Q: The starting design is an 85-residue minibinder against large ribosomal subunit protein uL29 from Staphylococcus aureus. How does it sit on the target?

Starting binder: STVEEQFDAIEDYVEDKPEELARKARKVVKELKKGDPKKILEAILDLMKSDEKRAVRLLLKYIKFLLRKLYPESGKKIIEIVEKQ

Target: MKAKEIRDLTTSEIEEQIKSSKEELFNLRFQLATGQLEETARIRTVRKTIARLKTVAREREIEQSKANQ

Computed backbone of the complex, before any changes:
Amino acid sequence: MKAKEIRDLTTSEIEEQIKSSKEELFNLRFQLATGQLEETARIRTVRKTIARLKTVAREREIEQSKANQ
Amino acid sequence: STVEEQFDAIEDYVEDKPEELARKARKVVKELKKGDPKKILEAILDLMKSDEKRAVRLLLKYIKFLLRKLYPESGKKIIEIVEKQ
Repeated sequence: MKAKEIRDLTTSEIEEQIKSSKEELFNLRFQLATGQLEETARIRTVRKTIARLKTVAREREIEQSKANQ
Repeated sequence: STVEEQFDAIEDYVEDKPEELARKARKVVKELKKGDPKKILEAILDLMKSDEKRAVRLLLKYIKFLLRKLYPESGKKIIEIVEKQ
């Protein structure tokens, strides 16, 4: 998921996407451990998506705090 | 090690789950590191009581894999008991 796509999400949608992406990551790590994972680069991709989601969420918290001054 | 990586995966997964579930999952990991079969089984059965049924199902996949890897004989017996629940 690209940064542009993430910015179109609401804060609630970002939090839901973080939860679902963390679950996908857990499943992928299991598949890797059991030798079932064919596309190991998927783990890195999902980790990057989670990091981007968290960054946008944090940026919005900062912006909201400034607006409430 | 690969085993330690799986313990880390479990922690990463449960860190944002309800505290009751996370506590029970961490107890299973702690008992897996100690190796007492009765305490391991007891911790797993307690985890299975959680209302977080989807999370428990995913965690049990990891736990069964770890049991087979760490304790081939006693782990097989534990898995058989767990699967009859």

A: Its first and fourth helices lie against a helical stretch of the target. Binder Ala9, Ile10, Tyr13, Leu58, Leu59 and Tyr62 surround target Phe26, while binder Lys61, Tyr62 and Phe65 meet target Phe30. Salt bridges join binder Asp12 to target Arg29, binder Glu15 and Asp16 to target Lys22, and binder Arg54 to target Glu23. All structures and binding effects here are a prediction model's presumably sensible guesses, not measurements.

Q: What does Asp8Asn do in the binder's first helix?

A: Asp8 only grazes target Arg29. The variant scores slightly below the starting design, which remains the parent sequence. Asn8 grazes the same arginine, so losing a weak charge attraction may explain the small cost.

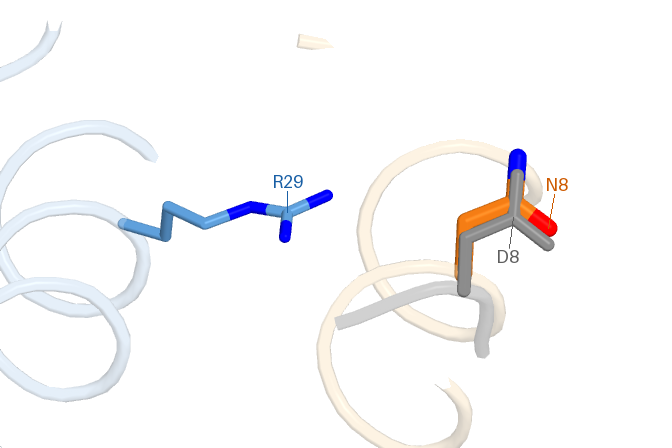
Binder Asp8Asn is shown with target Arg29, the old side chain in gray, the new one in orange and the target residue in blue. Only one of the repeated predictions is pictured each time, with dashes for its possible hydrogen bonds; the text goes by what most predictions agree on, which may be fewer bonds.

Q: What about Glu15Gln together with Phe65Gln?

A: Glu15, in the first helix, pairs with target Lys22, and Phe65, in the fourth, rests on target Phe30, Ala33 and Thr34. The modelled interaction is about as strong as before, and neither change is kept. Gln15 has no lasting contact, and Gln65 only skims target Phe30 and Thr34. New contacts from binder Thr2 to target Ala33, and from binder Gln6 and Ala9 to target Phe30, may compensate.

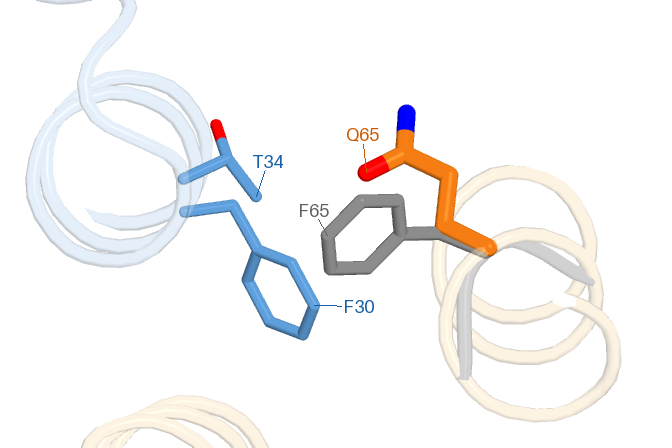
Binder Phe65Gln is shown with target Phe30 and Thr34, the old binder overlaid on the new pose.

Q: And Arg57Lys, in the fourth helix?

A: Arg57 has no consistent contact with the target. The variant scores about level with the parent sequence, which stays. Lysine keeps the charge and is equally uninvolved, which probably explains the tie.

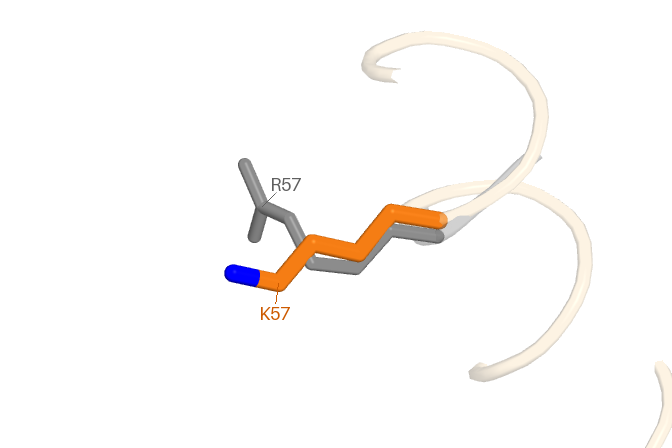
Binder Arg57Lys is shown with no target residue near enough to draw.

Q: How does Ile10Trp with Tyr62Ile fare?

A: Ile10, in the first helix, touches target Phe26. Tyr62, in the fourth, lies against target Phe26 and Phe30 and hydrogen-bonds to their backbone. The modelled interaction gets much weaker, and the pair is dropped. Ile62 still meets both rings but cannot make those hydrogen bonds, while Trp10 hardly reaches target Phe26. Tryptophan may fit poorly there, though neither change is isolated.

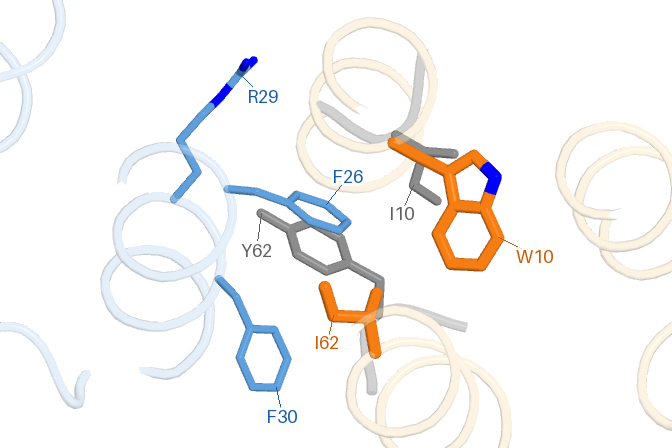
Binder Tyr62Ile and Ile10Trp are shown with target Phe26, Arg29 and Phe30.

Q: What happens with Gln6Leu, in the first helix?

A: Gln6 rests against target Ala33. This variant is more likely to bind, by the model, and becomes the parent sequence. Leu6 reaches both Phe30 and Ala33 on the target, and that alanine gains binder Thr2 as a neighbor while losing binder Phe65. A nonpolar side chain probably suits this hydrophobic patch better than an amide.

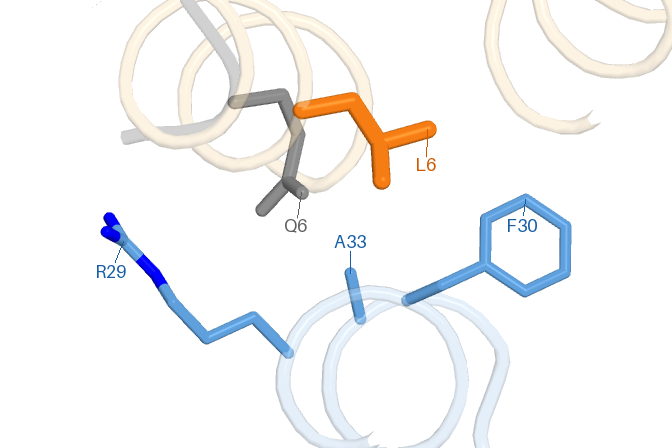
Binder Gln6Leu is shown with target Arg29, Phe30 and Ala33.

Q: And Glu5Thr, next door?

A: Glu5 only brushes target Arg29 and Ala33. The variant scores below the parent sequence and is set aside. Thr5 brushes the same residues, and binder Tyr13 gains contact with target Glu23, so the contacts do not explain the decline. Removing a negative charge near the arginine may contribute.

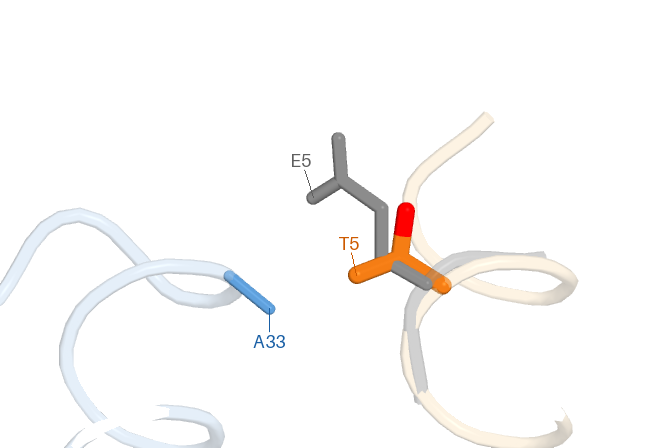
Binder Glu5Thr is shown with target Ala33.

Q: What comes of Leu6Val with Lys61Phe?

A: Leu6 covers target Phe30 and Ala33, and Lys61 meets the same ring from the fourth helix. By the model, this variant is far less likely to bind, so it is not kept. It has no reliable placement on the target from which to read contacts. Valine may be too short or phenylalanine too bulky, but their effects cannot be separated.

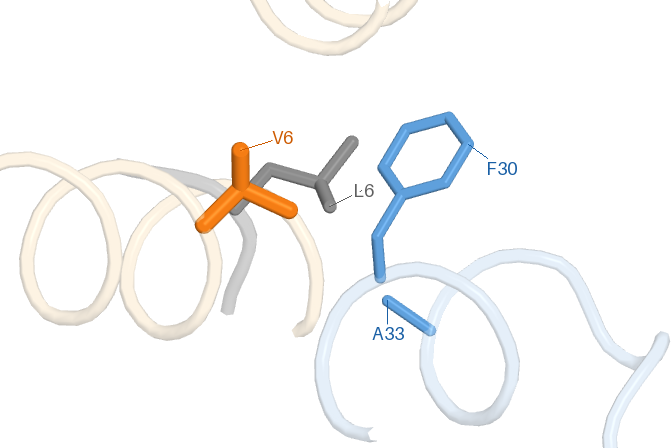
Binder Leu6Val is shown with target Phe30 and Ala33.

Q: How about Lys24Arg with Leu59Ile?

A: Binder Lys24, in the second helix, makes no regular target contact, while Leu59, in the fourth, touches target Phe26. The modelled interaction gets slightly stronger, and both changes enter the parent sequence. Arg24 stays out of the interface and Ile59 touches the same ring, so the contacts leave the small gain unexplained.

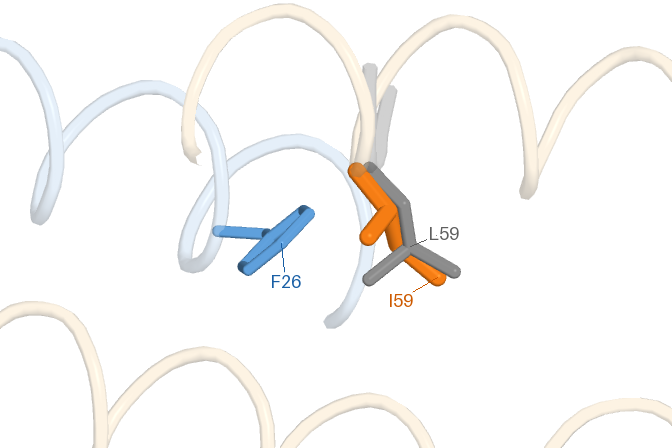
Binder Leu59Ile is shown with target Phe26.

Q: What do Leu6Tyr and Tyr62Phe do together?

A: Leu6 sits against target Phe30 and Ala33, and Tyr62 engages both the rings and the backbone of target Phe26 and Phe30. The variant scores below the parent sequence, which is retained. Tyr6 keeps target Ala33 but loses Phe30. Phe62 spreads across target Phe26, Arg29, Phe30 and Ala33, without a hydroxyl for hydrogen bonding. Either loss could matter.

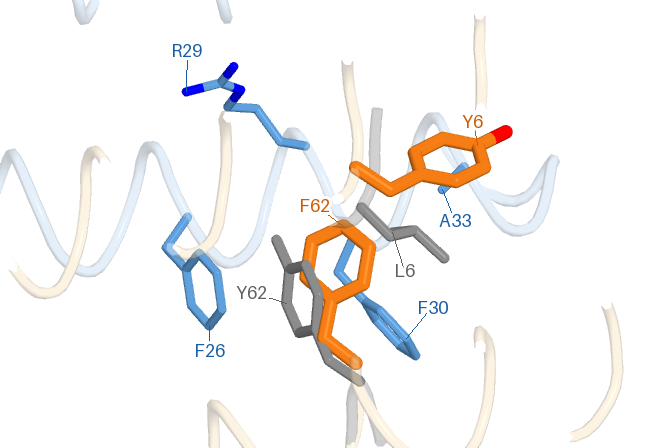
Binder Tyr62Phe and Leu6Tyr are shown with target Phe26, Arg29, Phe30 and Ala33.

Q: And Tyr62Trp by itself?

A: Tyr62 starts with the same hold on target Phe26 and Phe30. The variant scores far below the parent sequence and is discarded. The model cannot place it with confidence, which suggests that the larger ring system does not fit beside those phenylalanines.

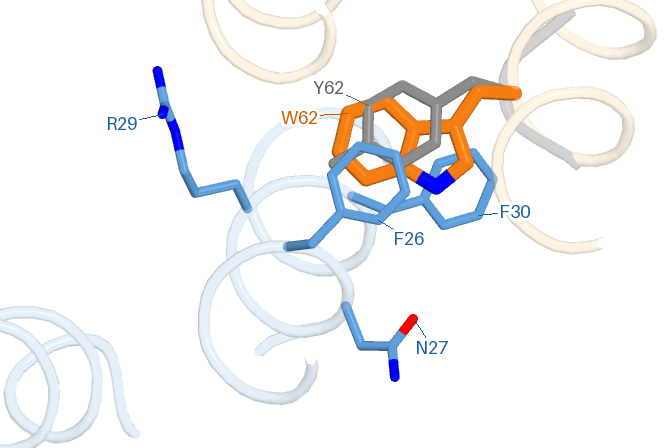
Binder Tyr62Trp is shown with target Phe26, Asn27, Arg29 and Phe30.

Q: What about Thr2Val with Tyr62Val?

A: Thr2, early in the first helix, touches target Ala33 and hydrogen-bonds to its backbone, as Tyr62 does with target Phe26 and Phe30. The modelled interaction gets stronger, making this the parent sequence. Both valines keep the nonpolar contacts without the hydrogen bonds. Binder Tyr13 and Asp16 settle against target Lys22, while binder Ile59 eases away from target Phe26. Compact nonpolar side chains may let the helices seat better, but neither change earns the credit alone. Since the similar Ile62 scores poorly alongside Trp10, the accompanying change may matter greatly.

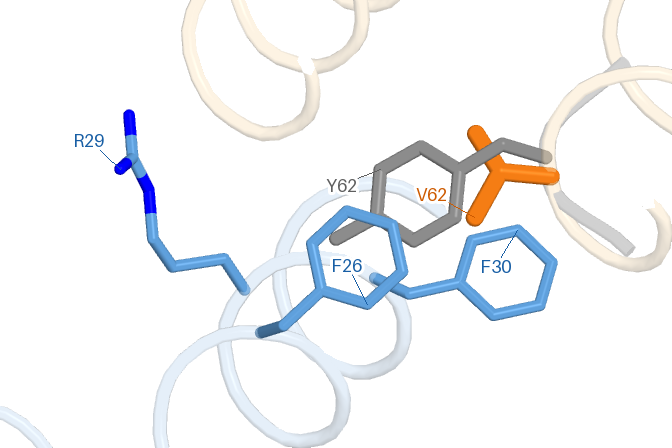
Binder Tyr62Val is shown with target Phe26, Arg29 and Phe30.

Q: How does Phe65Trp fare?

A: Phe65 now lies against target Phe30 and Thr34. The variant is about as likely to bind, by the model, so phenylalanine stays. Trp65 meets the same residues, though binder Tyr13 and Asp16 no longer nestle against target Lys22. With glutamine also tolerated in a paired change, this position seems permissive.

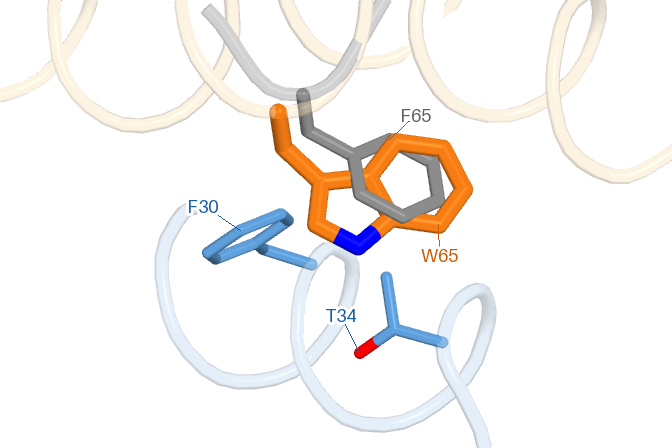
Binder Phe65Trp is shown with target Phe30 and Thr34.

Q: What does Leu58Met do in the fourth helix?

A: Leu58 contacts target Glu23 and Phe26. The modelled interaction gets weaker, so leucine is kept. Met58 has the same partners, but binder Tyr13 and Asp16 lose their close fit with target Lys22. That also happens with Phe65Trp at no evident cost, so the likelier reason is that branched leucine fits better than flexible methionine.

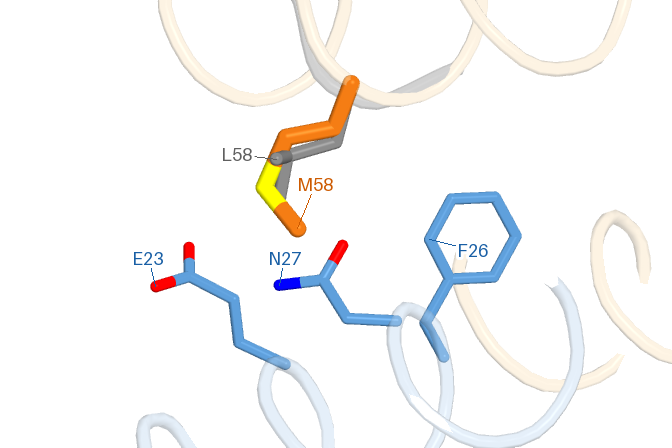
Binder Leu58Met is shown with target Glu23, Phe26 and Asn27.

Q: And Asp16Trp with Ile59Met?

A: Asp16, in the loop after the first helix, lies against target Lys22 and forms a salt bridge with it, while Ile59 only grazes target Phe26. The variant scores below the parent sequence and is not carried forward. Trp16 touches target Ile18, Lys22 and Lys54, and Met59 makes fuller contact with target Phe26. The added surface may not repay the lost salt bridge, although methionine could share the blame.

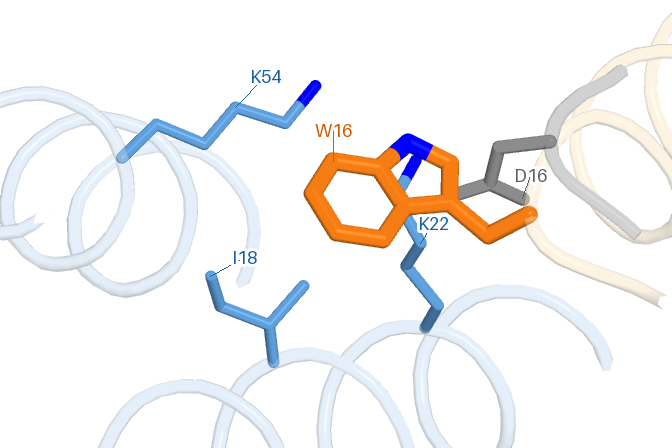
Binder Asp16Trp is shown with target Ile18, Lys22 and Lys54.

Q: Which design comes out best overall?

A: The one carrying Thr2Val, Gln6Leu, Lys24Arg, Leu59Ile and Tyr62Val. It scores far above the starting design, and its interface is predicted with confidence.

Final binder: SVVEELFDAIEDYVEDKPEELARRARKVVKELKKGDPKKILEAILDLMKSDEKRAVRLILKVIKFLLRKLYPESGKKIIEIVEKQ

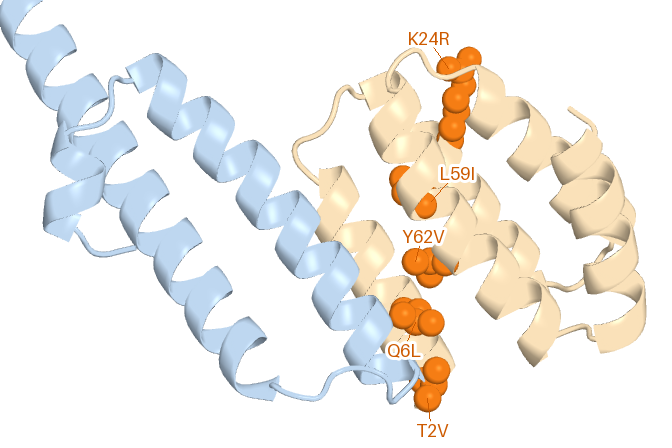
The whole final complex is shown with the target in pale blue, the binder in pale orange and the side chains that differ from the start as orange spheres.

Q: What does this target want from a binder?

A: The predictions favor a closely fitting, mostly nonpolar surface over target Phe26, Phe30 and Ala33. Binder Ala9, Ile10, Tyr13, Leu58 and Val62 surround the first ring, Leu6, Val62 and Phe65 cover the second, and Val2 and Leu6 meet the alanine. Leucine at binder positions 6 and 58 has support from single changes, while the valines at 2 and 62 are supported as a pair.

Around that patch, the favored design keeps complementary charges: binder Asp12 with target Arg29, binder Asp16 with target Lys22, and binder Arg54 with target Glu23. The predictions also favor keeping binder Glu5 and, slightly, Asp8, whereas positions 15, 57 and 65 look more tolerant. They disfavor tryptophan at binder position 62 and, less certainly because those changes come in pairs, new aromatic side chains at 6, 10, 16 and 61.